Nanobody design against a Prolixibacter iron-molybdenum cofactor biosynthesis domain protein

The target is a dinitrogenase iron-molybdenum cofactor biosynthesis domain-containing protein from Prolixibacter, or possibly one domain of it. The binding site is a mostly helical surface with adjoining loops.

Target sequence: MKTIITSKGSELTALFEKRFGRAAYYCIYDENSESISFIPNEQANAHGGAGTNAAGKMLELGIERIVSGDIGPKAKDVLEKFDVEMISLTDTGQTIEQIIRQLKTK

Starting nanobody (VHH, 123 residues): QVQLVESGGGLVQAGGSLRLSCAASESFRDIDLLGWFRQAPGPEREFVATIIESVGETYYRNSVKGRFTISRDNAKNTVYLQMNNMKPEDTAVYYCAALGRGGRFSDERGGYWGQGTQVTVSS

Predicted starting complex, target first:
């Protein structure tokens, strides 16, 4: 399963970012290979369409699950069509590493 | 109920091109998503390309971006997939798919699917 976690930075110690389309980085956690990588969000500062741009990026990457907080309605519509699981977190005090540990125990 | 029929599959050499067509029995008027998926032996069916009208965007799986182009002709009730610079890993059964507004592919009657057309890319 490939999971995206929205992140404020490009390292495991970075804090979780609740904004889906405006996150600076996406952390890609691949359960099958146990790999963890980060990619920058090139569209974080787009004037409009950041959420739908991000949703499209998830489809391009074959993402199956998203851990974020604020996902806009158009982005949700796209992701729901493809049955992408969305986990919403409101606590922005967690690190990416802490969230990954929680995903592994479930 | 919309019925989808794919055509244009076949055998092609690596580096070659094919154009798939998907004809619908009815107008695409109430359809929000038109797309192509593929399934190789063993792996699950994977997304290839889509047009989503409600967001006004086209999306491509990363591995086909720049090589494949999805398009539609509403007058003919047909969606196309132009496949260029094909590679052996593109070998699969290709399926046309459609979703109405608010639909999801996981819902029991959430989407319309064609029967598939075989595409084989020889090295």
């Amino acid at each position: 399963m490939k999971t995206i976690i929205t992140s404020k930075g490009s390292e495991l110690t970075a804090l979780f970012e609740k904004r889906f389309g405006r996150a600076a980085y996406y952390c890609i956690y691949d359960e099958n290979s146990e790999s963890i990588s980060f990619i920058p969000n090139e569209q974080a500062n787009a004037h409009g369409g950041a959420g739908t741009n991000a949703a499209g990026k998830m489809l391009e990457l074959g993402i199956e699950r998203i851990v974020s907080g604020d996902i806009g309605p158009k982005a949700k519509d796209v992701l729901e069509k493809f049955d992408v699981e969305m986990i919403s977190l409101t606590d922005t005090g967690q690190t990416i590493e802490q969230i990954i540990r929680q995903l592994k125990t479930k | 109920q919309v019925q989808l029929v794919e055509s244009g599959g076949g055998l092609v050499q690596a580096g070659g091109s094919l154009r798939l067509s998907c004809a619908a029995s009815e107008s695409f008027r109430d359809i929000d998503l038109l797309g192509w998926f593929r399934q190789a032996p063993g792996p699950e069916r994977e997304f290839v390309a889509t047009i989503i009208e409600s967001v006004g965007e086209t999306y491509y799986r990363n591995s086909v971006k720049g090589r494949f182009t999805i398009s539609r002709d509403n007058a003919k009730n047909t969606v196309y997939l132009q496949m260029n610079n094909m590679k052996p890993e593109d070998t699969a059964v290709y399926y046309c798919a459609a979703l109405g507004r608010g639909g999801r592919f996981s819902d029991e009657r959430g989407g319309y699917w064609g029967q598939g057309t075989q595409v084989t890319v020889s090295s």

Numbering is sequential along each chain and follows no antibody scheme. At the start, the nanobody's CDR2 and nearby framework meet target T52, G56, L59 and E60. All three CDRs and part of the framework gather around a second target stretch, running from K74 to D83.

Every structure and binding outcome described here is a computational prediction, with nothing measured. Each variant is built on and compared with the template, meaning the best design so far, and all mutations are in the nanobody.

1. With D32E and V55A, predicted affinity decreases. In CDR1, the longer E32 keeps the salt bridge to target K81 but comes near the like charge of target D77. In CDR2, alanine loses the contacts that valine makes with target T52, K74 and V78. Either repulsion or lost packing could be responsible.

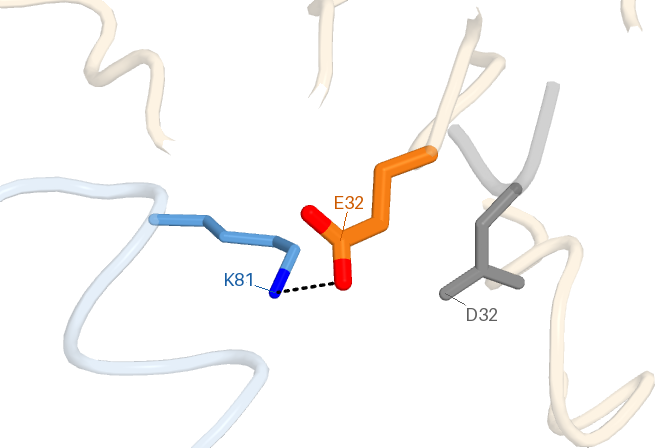
D32E beside target K81, with the old side chain gray, the new one orange and target residues blue. Only one of the repeated predictions is pictured each time, with dashes for its possible hydrogen bonds; the text goes by what most predictions agree on, which may be fewer bonds.

2. D32E, S54V, G103S and S106L together decrease predicted affinity. In CDR3, leucine keeps the backbone hydrogen bond to target D83 but lacks the hydroxyl for serine's side-chain bond. Binder V54 gains packing against target K74, while the pose shifts and binder L33 leaves target K81 and F82. No single mutation can be blamed.

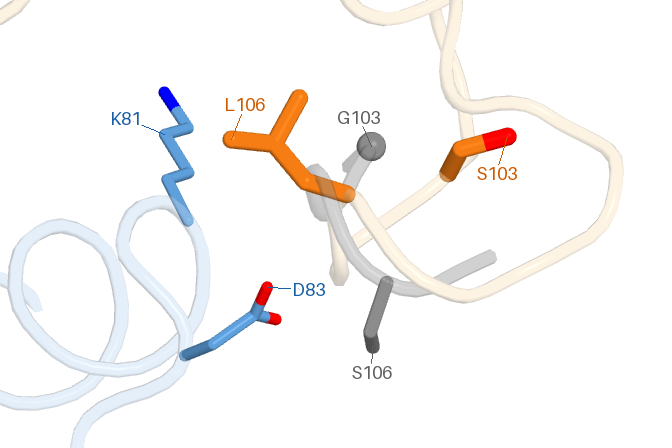
S106L and G103S with target K81 and D83.

3. Y59S and F105N bring a large decrease in predicted affinity. In the template, Y59 hydrogen-bonds to the backbone of target T52 and lies against target G56, L59 and V78, while F105 rests on target F82. The variant cannot be placed reliably, plausibly because small polar side chains cannot replace that nonpolar surface.

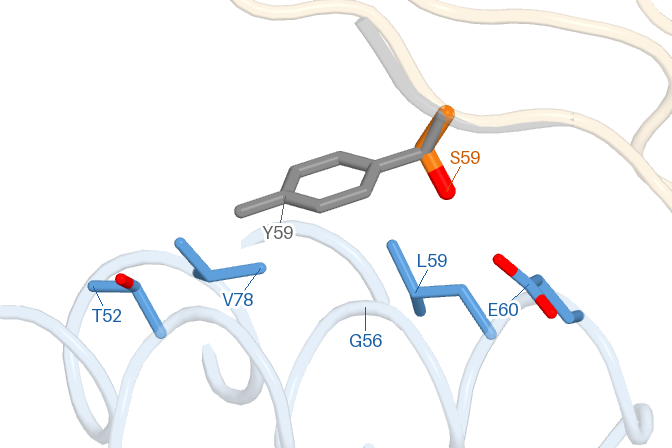
Y59S laid onto the template's pose, with target T52, G56, L59, E60 and V78.

4. Y59W and F105L bring an increase in predicted affinity. Tryptophan gives up the hydrogen bond to target T52, but its broader ring covers target E60 as well as G56, L59 and V78. Leucine retains the backbone bond to target K81 and the contact with F82, and adds packing against K81. A closer fit at either position may explain the gain. This variant becomes the template.

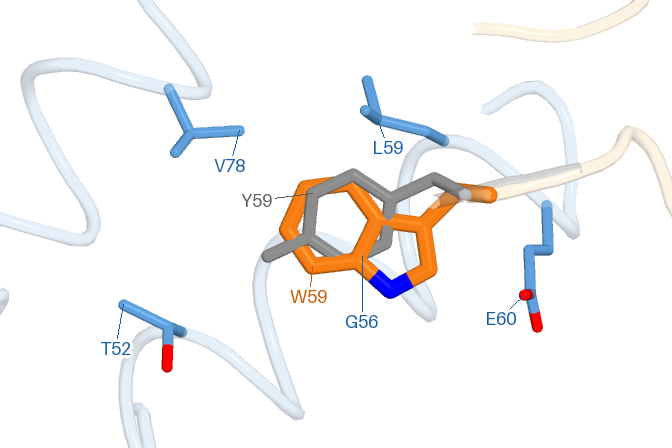
Y59W with target T52, G56, L59, E60 and V78.

5. For D32R, G100S, R101E and L105I, predicted affinity decreases sharply. No dependable pose emerges, so only the old contacts offer clues. Arginine puts a positive charge where aspartate pairs with target K81, and isoleucine, which branches nearer the backbone than leucine, may fit differently against target K81 and F82.

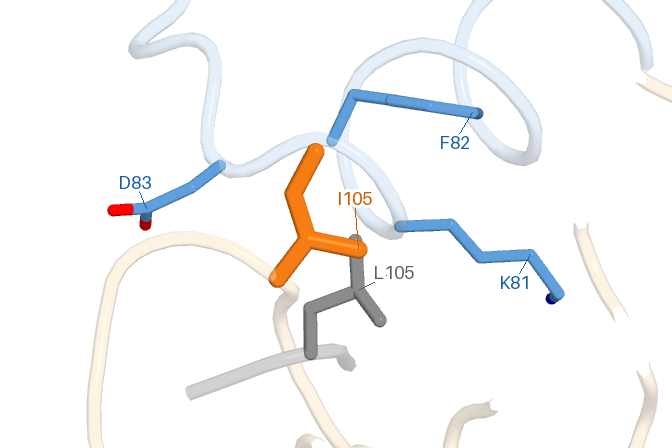
L105I with target K81, F82 and D83.

6. F28L and R101P leave predicted affinity about the same. Binder position 28 has no lasting target contact with either side chain, and proline removes only a glancing touch on target K81. Both positions appear peripheral, and neither mutation is kept.

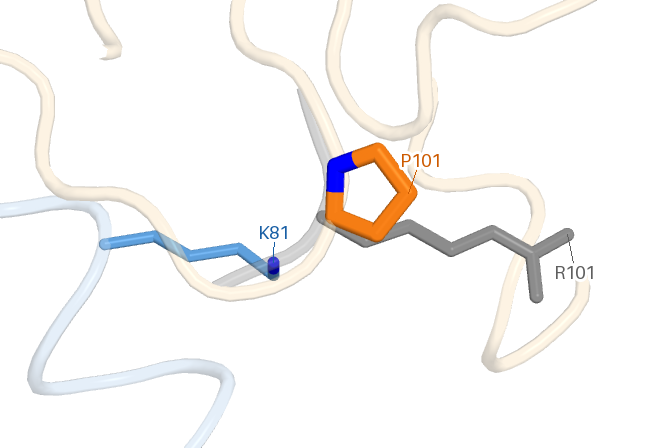
R101P with target K81.

7. When I31M, E57R, E108R and G111A are combined, predicted affinity increases. In CDR2, R57 hydrogen-bonds to target N53, whereas the glutamate has no stable partner. Arginine's length and donor groups suit such a reach. The other mutated positions stay off the target, which makes E57R the likeliest contributor, although it is not tested alone. All four mutations enter the template.

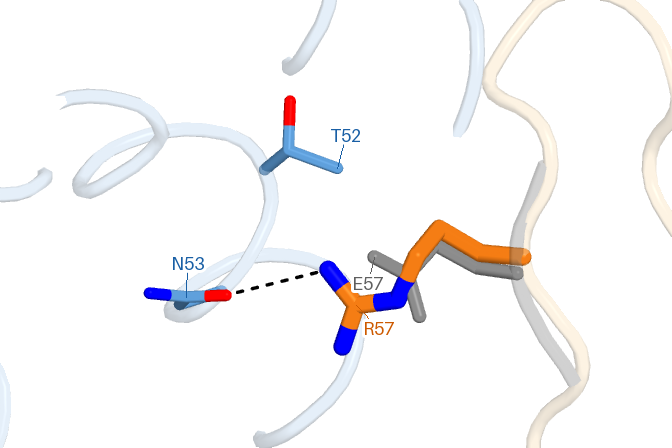
E57R with target T52 and N53.

8. D32E, V55L, G103E and S106E cause a large decrease in predicted affinity. Binder E32 touches target K81 without forming the salt bridge, and L55 only grazes target V78. Binder E106 trades serine's side-chain hydrogen bond for a negative charge beside target D83. Poorer charge pairing probably contributes, while binder position 103 stays marginal.

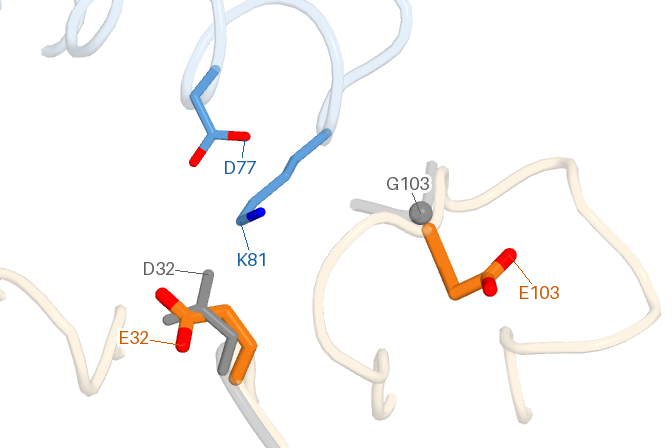
D32E and G103E with target D77 and K81.

9. With D32N, L33T, G100S and L105N, predicted affinity decreases greatly. The complex has no trustworthy pose. The mutations remove the charge that pairs with target K81 and make both leucines lining target K81 and F82 smaller and polar, which likely undermines this part of the interface.

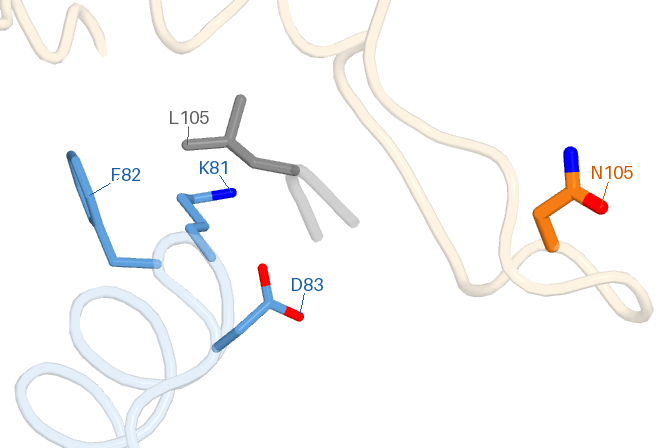
L105N laid onto the template's pose, with target K81, F82 and D83.

10. F28L and R101P, now on the template from variant 7, leave predicted affinity essentially unchanged. As before, binder position 28 stays off the interface and proline loses just a faint contact with target K81. The template is retained.

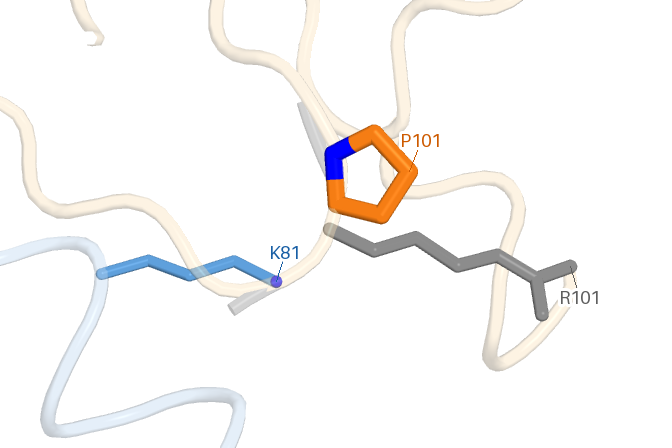
R101P beside target K81.

11. Pairing R101P with G102N makes little difference to predicted affinity. Here the backbone of binder P101 hydrogen-bonds to target K81, while N102, like the glycine before it, only brushes that lysine. The added bond brings no evident benefit, and the pair is not kept.

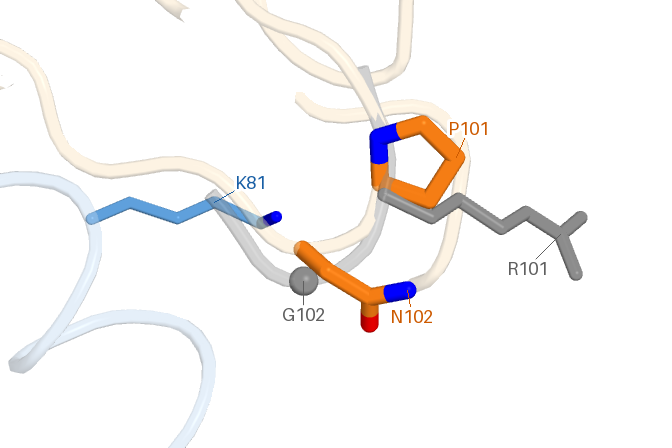
R101P and G102N with target K81.

12. D32E and W59L produce a steep decrease in predicted affinity. Binder E32 has the same partners as D32. The new leucine still meets target G56 and E60 and picks up target L59, but no longer reaches target V78. This suggests that the helical surface prefers a broad aromatic ring, though D32E may share the cost.

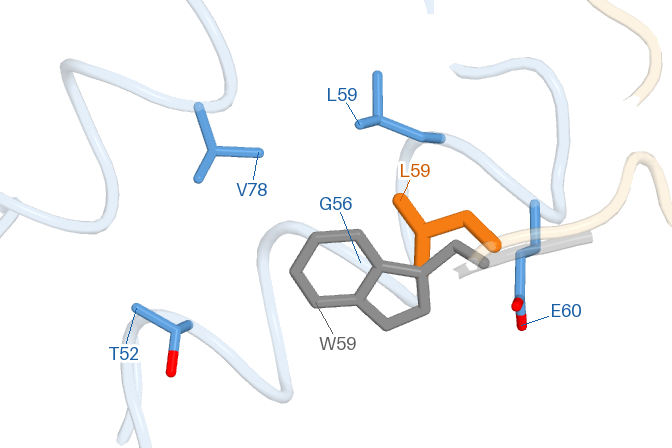
W59L with target T52, G56, L59, E60 and V78.

13. After I52N and G103Y, predicted affinity holds roughly steady. Asparagine loses most of isoleucine's contact with target V78, and tyrosine merely skims target K81. New contacts elsewhere, including a hydrogen bond from binder S54 to target D77, may compensate. The template stays as it is.

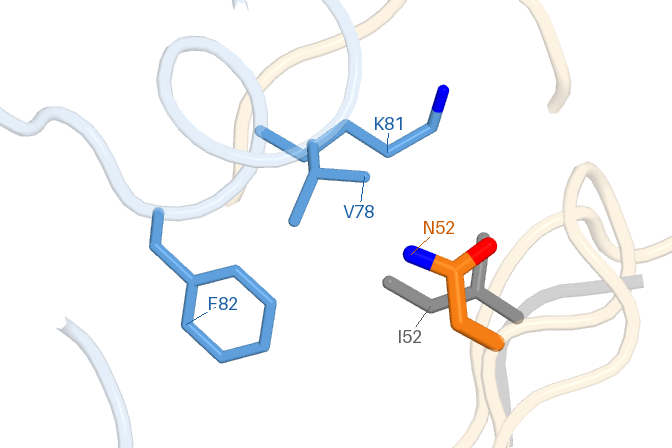
I52N with target V78, K81 and F82.

14. W59Y and R101P decrease predicted affinity. Tyrosine recovers its hydrogen bond to target T52 but leaves target E60, and binder N62 also loses its backbone bond to E60. Because R101P appears neutral in earlier pairings, the loss of tryptophan is the likelier cause.

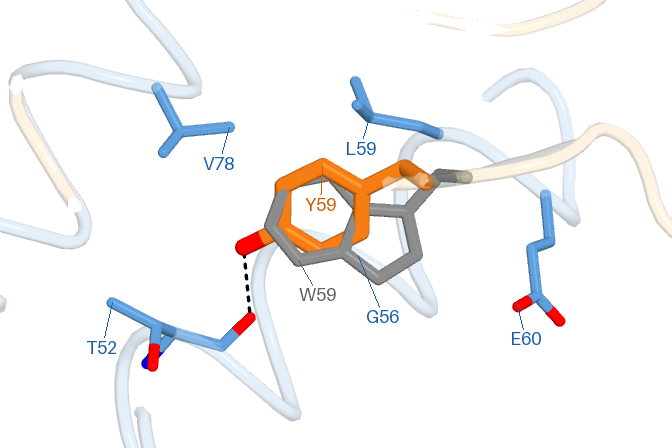
W59Y with target T52, G56, L59, E60 and V78.

15. With D32E and S106E, predicted affinity decreases. The contacts of binder position 32 are unchanged, while E106 again replaces a side-chain hydrogen bond to target D83 with a like charge. Together with variants 2 and 8, this suggests that serine suits the position, but all three also carry D32E.

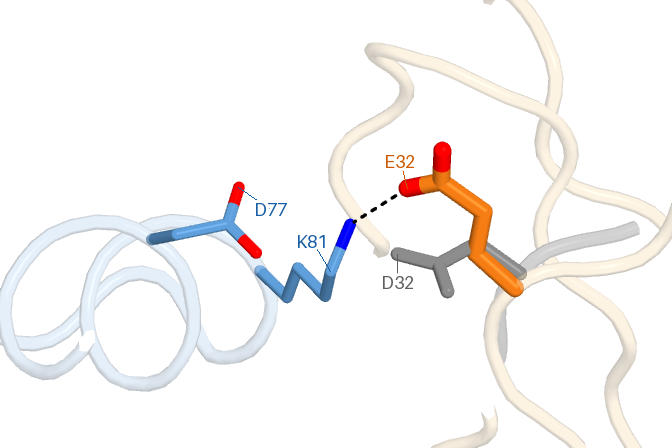
D32E with target D77 and K81.

16. W59Y combined with L99V gives a decrease in predicted affinity. Tyrosine again bonds to target T52 and gives up target E60. In CDR3, the shorter valine falls out of reach of target K81. Both losses may matter, and the result agrees with a preference for tryptophan.

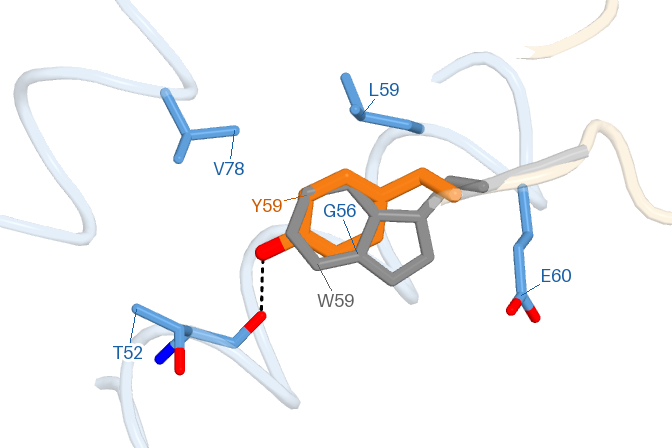
W59Y among target T52, G56, L59, E60 and V78.

17. L33I combined with G102N gives an increase in predicted affinity. Isoleucine meets target K81 and F82 just as leucine does, and N102 stays marginal, so their own contacts do not explain the result. Subtle repositioning may, since binder I52 gains target F82, V55 gains target T52, and the R101 backbone bonds to target K81. Both mutations join the template.

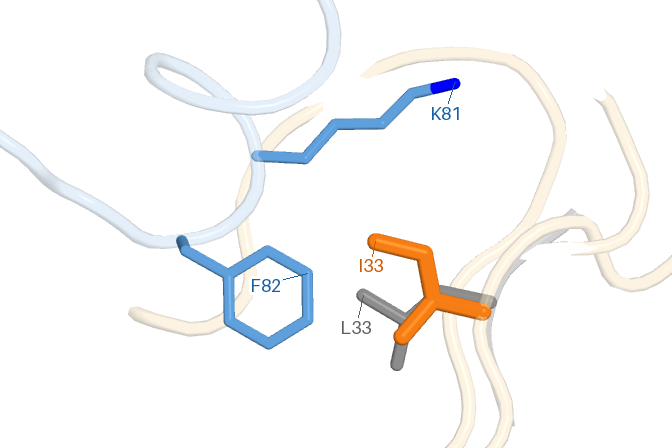
L33I with target K81 and F82.

18. For R57I and L105F, predicted affinity decreases by a wide margin. Isoleucine touches target T52 but cannot make arginine's hydrogen bond to target N53. Binder F105 keeps contact with target F82 and adds a backbone bond to D83, yet binder F47, T50 and I52 all separate from F82. The starting design accommodates phenylalanine, so any crowding would depend on the newer surroundings, and R57I may matter as much.

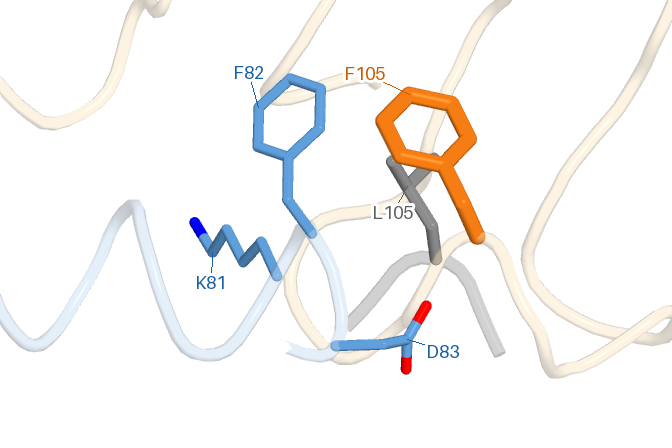
L105F with target K81, F82 and D83.

The best design overall is variant 17, with a large increase in predicted affinity over the start. It carries I31M, L33I, E57R, Y59W, G102N, F105L, E108R and G111A, and its interface is modelled with confidence.

Final sequence: QVQLVESGGGLVQAGGSLRLSCAASESFRDMDILGWFRQAPGPEREFVATIIESVGRTWYRNSVKGRFTISRDNAKNTVYLQMNNMKPEDTAVYYCAALGRNGRLSDRRGAYWGQGTQVTVSS

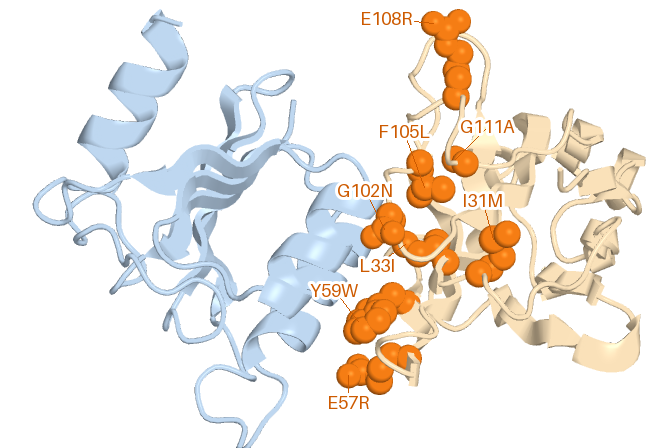
The final complex, with the target pale blue, the nanobody pale orange and side chains that differ from the start as orange spheres.

The predictions favor a binder that surrounds target K81 and F82 with nonpolar side chains. Binder I33 and L105 touch both, L99 lines the lysine, and F37, F47, T50 and I52 enclose the phenylalanine. On the other helical stretch, the favored binder residues are a broad tryptophan at 59, over target G56 and E60, and a long hydrogen-bond donor, R57, reaching target N53. Binder V55 adds packing against target T52.

Polar contacts complete the favored interface: a short acid at binder 32 for target K81, a small hydroxyl at 106 for target D83, and framework N62 and K65 for target E60. Binder positions 28 and 101 appear tolerant of the substitutions F28L and R101P. The predictions argue against smaller side chains at 59, polar ones at 33 or 105, an acid at 106 and replacement of D32. Since every variant combines mutations, these preferences are inferences, firmest where a pattern recurs.